# An antibody Fv against a YbaB/EbfC family protein

The starting Fv lay along a helix of its target, a YbaB/EbfC DNA-binding family protein from Phytohabitans flavus, with CDR-H2 reaching a neighbouring loop. All structures and effects on binding here were computed, not measured.

Target: MSARDQAWLDEMADAERHEQLARAATSAMEEYGAGAARLASSTVEGRTRDGWVVVKVDGTGEVHQVTLRPEAVTRYSPSALGKVVTHTLRTAQLRAREAFEREVAKLSEPPALAESDELLRRARLD

Starting design: VH: EVQLVESGGGLVQPGGSLRLSCAASGFDIIDNAMHWVRQAPGKGLEWVAYIIPLVGETYYADSVKGRFTISADTSKNTAYLQMNSLRAEDTAVYYCARQPLLYKNFLLPLDYWGQGTLVTVSS VL: DIQMTQSPSSLSASVGDRVTITCRASQSNIFRLAWYQQKPGKAPKLLIYSASKLYSGVPSRFSGSRSGTDFTLTISSLQPEDFATYYCQQSSDYGSTFGQGTKVEIK

Numbering is sequential along each chain. Binder residues carry VH or VL, and unprefixed residues are the target's.

VH D31 formed a salt bridge with K83, and CDR-H2 covered K83, V84 and R49. CDR-H3 rested on T86, H87 and L94. Further along, VL F31 lay against E98, E101 and R102, while VL R32 paired with E98 and VL D93 with R95.

## CDR-H3 and CDR-L1 along the helix

Trial 1 introduced VH L102F and VL N29S, and the predicted verdict was improvement. The leucine had touched only T86, whereas phenylalanine spanned K83, T86 and H87, plausibly because a broad ring covers more of the helix. The VH L101 backbone gained a hydrogen bond to R90, and serine kept the asparagine's contact with R102. Both replacements were carried forward.

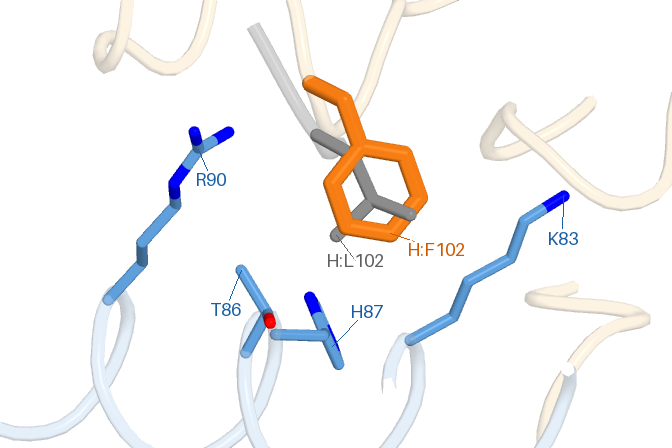
VH L102F beside K83, T86, H87 and R90, with the old side chain gray, the new one orange and target residues blue. Throughout, dashed lines are the polar contacts of just the one model drawn; a bond that most other predictions lack is treated as absent in the text.

With VH Y103Q, VL F31Y and VL S96A in trial 2, modelled binding went up. Tyrosine kept E98 but traded E101 and R102 for L94 and R97. VL S29 left R102 to hydrogen-bond with E98, and VH F106 settled against R90 and R97. VH 103 still only grazed R90, and VL 96 made no lasting contact. This became the incumbent, though no single replacement could be credited.

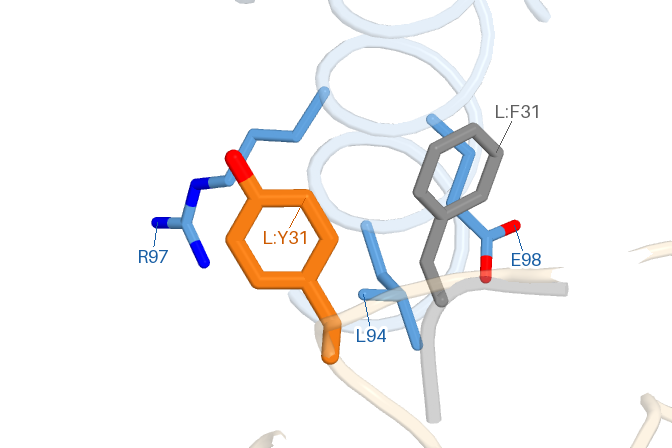
VL F31Y with L94, R97 and E98, the old binder overlaid on the new pose.

For trial 3's reversions, VH F102L, VL S29N and VL A96S, predicted affinity declined sharply. No reliable pose emerged. The ring across K83, T86 and H87 and the serine that bonded E98 had gone together, so either could have mattered.

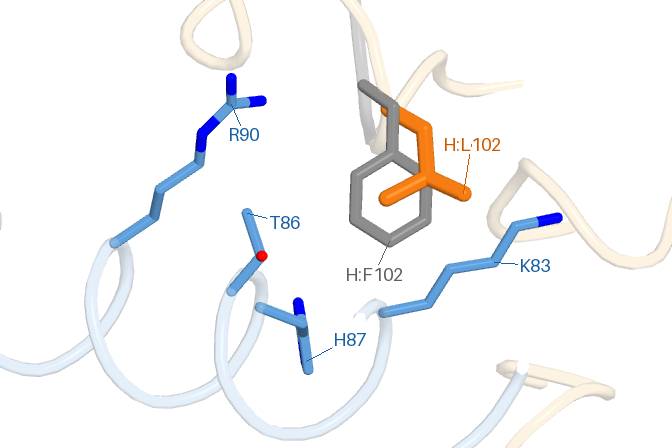
VH F102L near K83, T86, H87 and R90, overlaid on the earlier pose.

## CDR-H2 and the R49 loop

According to the model, trial 4's VH V55L and VH E57I likely diminished binding greatly. Isoleucine scarcely reached R49, where glutamate had packed and hydrogen-bonded to the backbone, something a hydrocarbon side chain cannot do. Leucine kept V84 and added H87 but lacked the valine's backbone bond to R75. The pose shifted, separating VH F102 from T86 and VH F106 from R97.

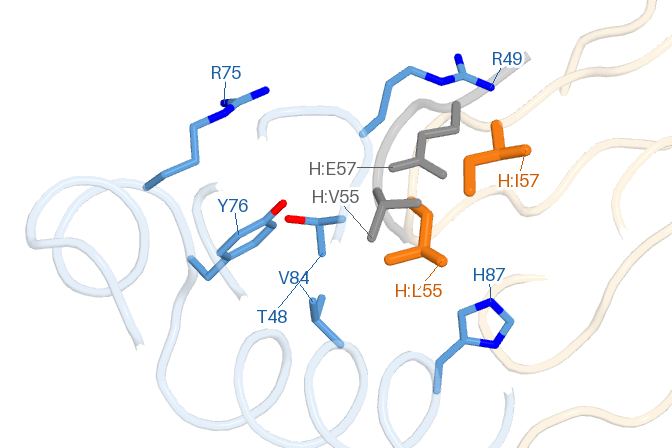
VH V55L and VH E57I among T48, R49, R75, Y76, V84 and H87.

## Rings and charges facing the helix

The trial 5 variant, VH P100N with VL Y31P, was predicted to lose much of its affinity. Proline touched only E98, giving up the tyrosine's L94 and R97, and may also have distorted CDR-L1, since VL S29 left E98. VH 100 had no stable contact either way. The bond to R75 disappeared, while the VH F102 backbone gained one to R90.

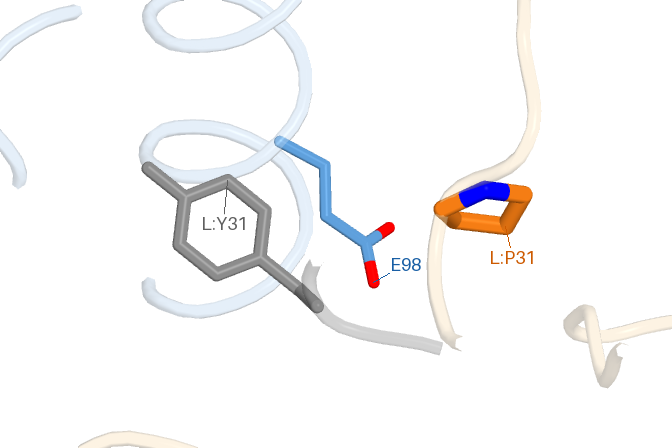
VL Y31P beside E98, the old binder overlaid on the new pose.

For VH L101Y with VL D93T in trial 6, expected binding was far weaker than the incumbent's. The complex could not be placed with confidence. Threonine lacked the charge that had paired with R95, and tyrosine added bulk where leucine had met H87.

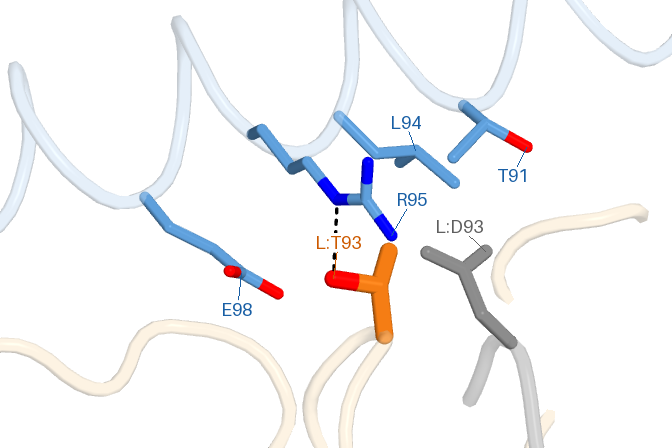
VL D93T near T91, L94, R95 and E98.

Trial 7 combined VH D31Q, VH T58N and VL I30F, and the computed verdict was severe impairment. Without a dependable pose, the cause stayed open. Glutamine removed the charge facing K83, while the other replacements altered residues that had bonded R49 through the backbone and leaned on E101, respectively.

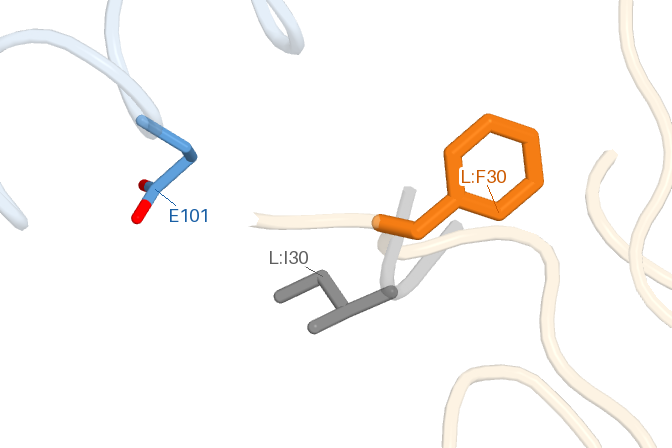
VL I30F next to E101.

With VH Y59W, VH L101F and VH F102L in trial 8, predicted binding went down. Tryptophan sat more fully on R49 than tyrosine had. VH 101 kept H87 and its backbone bond to R90, and VH 102 still reached K83, T86 and H87, so the contacts did not explain the loss.

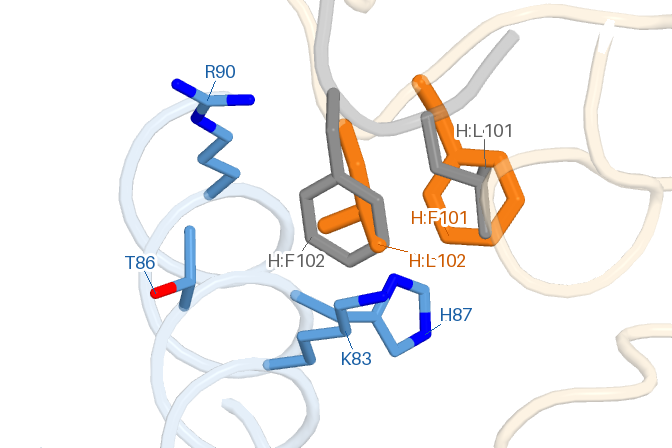
VH F102L and VH L101F with K83, T86, H87 and R90.

For trial 9's VH D31W and VH F106D, modelled affinity fell steeply. No convincing pose remained. Tryptophan could not replace the salt bridge to K83. Aspartate might seem a natural partner for R90 and R97, but phenylalanine had packed against them, and arginine's flat head and long stem suit an aromatic neighbour.

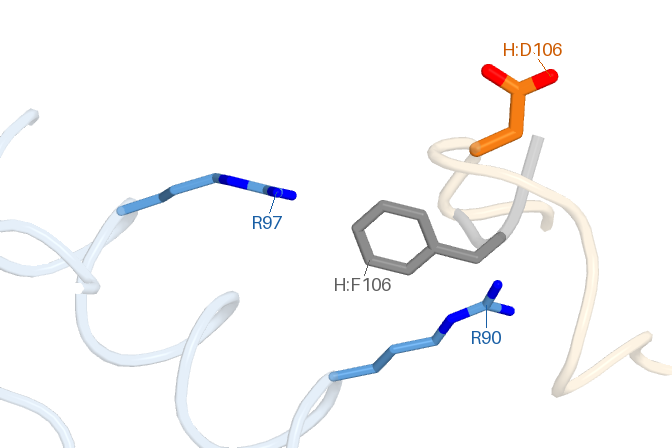
VH F106D near R90 and R97, overlaid on the earlier pose.

The model suggested that VH D31N, VH L101Q and VL R32D, in trial 10, greatly weakened binding. The pose was uncertain. The replacements neutralised the partner of K83, put a polar group by H87, and turned the partner of E98 into a like charge that would probably repel it.

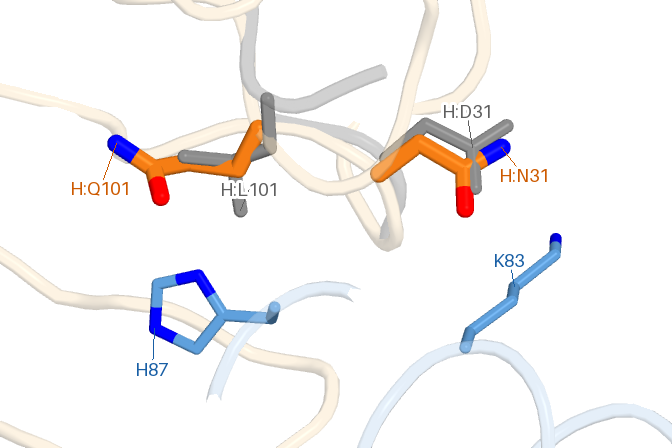
VH L101Q and VH D31N near K83 and H87, overlaid on the earlier pose.

## CDR-L1 with the VH loops

Trial 11's variant, carrying VH N32D, VH P109A and VL S29N, showed a large predicted loss of affinity. It had no trustworthy pose. Neither VH position had held the target steadily, so suspicion fell on losing the serine at E98, although indirect effects on loop shape were possible.

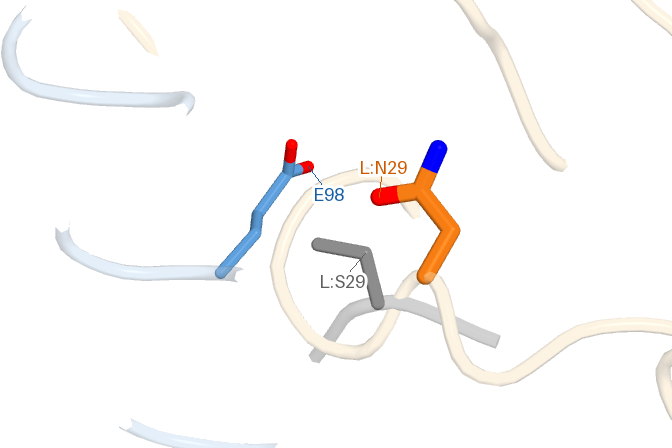
VL S29N beside E98, overlaid on the earlier pose.

For VH E57Y and VL I30N in trial 12, expected binding was well below the incumbent's. Tyrosine preserved the hydrogen bond to the R49 backbone and added T48, but asparagine merely brushed E98 and E101, where isoleucine had packed against E101. Hydrogen bonds from VH V55 to R75, VH T58 to R49 and VL S29 to E98 vanished, suggesting that both ends of the interface had loosened.

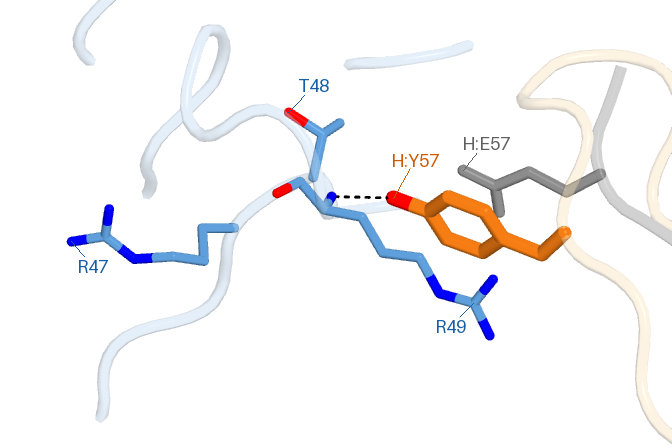
VH E57Y alongside R47, T48 and R49.

Trial 13 paired VH L54V with VL S29N, and the predicted verdict was heavy impairment. No pose was well supported. Valine may have been too short to cover K83 and V84 as leucine had, but the serine that bonded E98 was missing too.

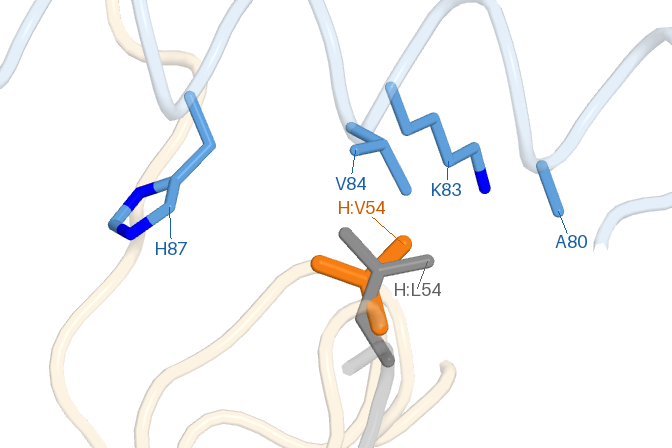
VH L54V near A80, K83, V84 and H87.

## Around L94 and E98

When trial 14 applied VH F106E and VL R32G, computed binding dropped a long way. The model found no secure placement. Glutamate offered charge in place of the ring on R90 and R97, while glycine stripped away both the salt bridge to E98 and the packing on L94.

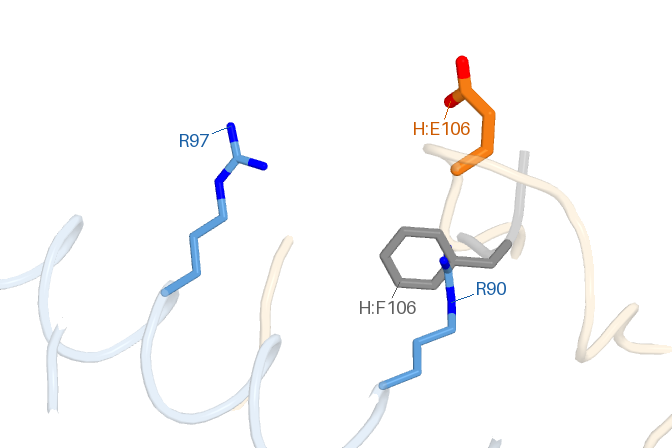
VH F106E with R90 and R97.

For trial 15's VH E57S and VL R32F, predicted affinity declined drastically. The pose was again unresolved. Phenylalanine might cover L94 but could not pair with the charge of E98, and serine probably lacked the glutamate's reach toward R49.

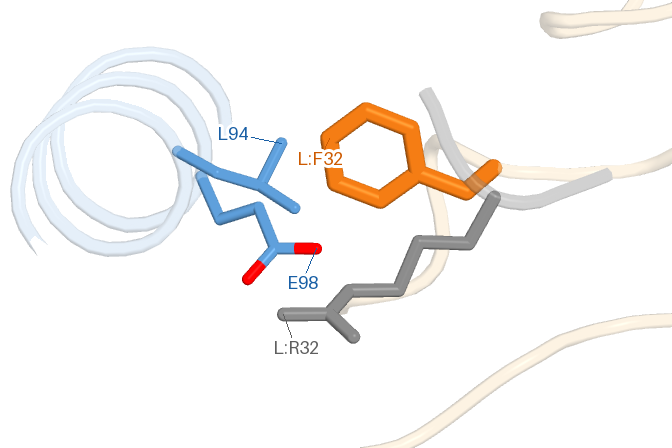
VL R32F near L94 and E98, overlaid on the earlier pose.

By the model's account, VH L108K and VH P109A in trial 16 likely enhanced binding. Leucine had made no consistent contact, whereas lysine lay against L94, presumably through its hydrocarbon stem. VH 109 still had no regular partner, though removing proline may have relaxed the loop. Packing was lost between VH L101 and H87, VH L107 and L94, and VL Y31 and E98, so contacts explained the gain only partly. This became the incumbent.

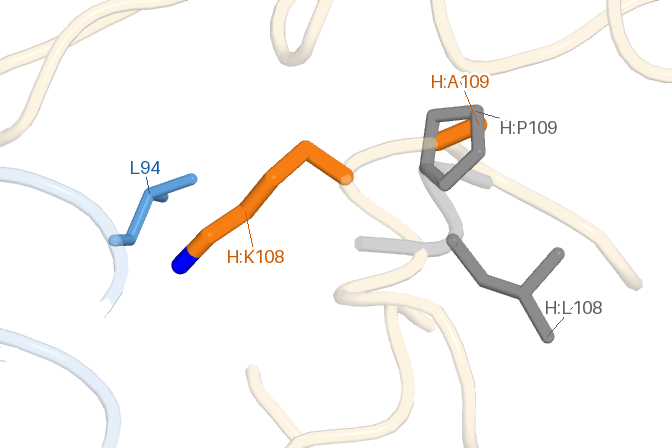
VH L108K and VH P109A near L94, the old binder overlaid on the new pose.

## H87 and R95

The trial 17 variant, VH L101Y with VL D93G, was predicted to lose a great deal of affinity. Tyrosine kept the backbone bond to R90 and added packing and a hydrogen bond with H87, but glycine gave up the R95 salt bridge and only skimmed L94 and E98. The pose moved, with CDR-H2 leaving R49 for H87. The new contacts apparently did not repay those losses.

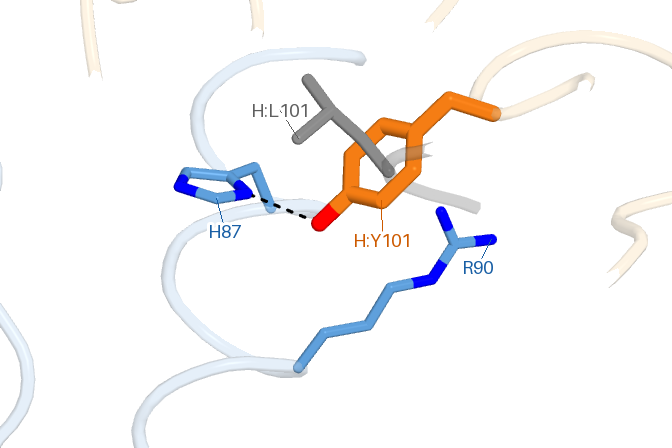
VH L101Y with H87 and R90.

## What this target wants

The best design came from trial 16 and was predicted to bind far better than the start, with a confidently modelled interface.

Final design: VH: EVQLVESGGGLVQPGGSLRLSCAASGFDIIDNAMHWVRQAPGKGLEWVAYIIPLVGETYYADSVKGRFTISADTSKNTAYLQMNSLRAEDTAVYYCARQPLFQKNFLKALDYWGQGTLVTVSS VL: DIQMTQSPSSLSASVGDRVTITCRASQSSIYRLAWYQQKPGKAPKLLIYSASKLYSGVPSRFSGSRSGTDFTLTISSLQPEDFATYYCQQSSDYGATFGQGTKVEIK

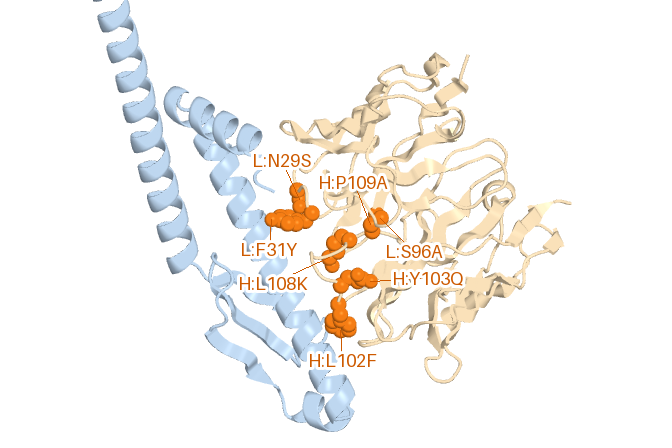
The final complex, target pale blue and binder pale orange, with side chains that differ from the start as orange spheres.

The predictions favored complementary charges along the helix: VH D31 for K83, VL D93 for R95 and VL R32 for E98, joined in the final model by framework VL R66 at E101. Between them they favored aromatic cover, with VH F102 across K83, T86 and H87, VH F106 on R90, L94 and R97, and VL Y31 on L94 and R97. The long side chain of VH K108 also met L94.

At the edges, the favored design kept aliphatic VH L54 and VH V55 on V84 and VL I30 on E101. It used a small hydroxyl at VL 29 for E98 and glutamate at VH 57 for the R49 loop. Backbone hydrogen bonds secured R49, R75, R90 and E101.

The predictions argued against removing the salt bridges, putting acids at VH 106, restoring asparagine at VL 29 or placing rings at VH 101. Every replacement was tested alongside others, so these preferences remain inferences from combinations.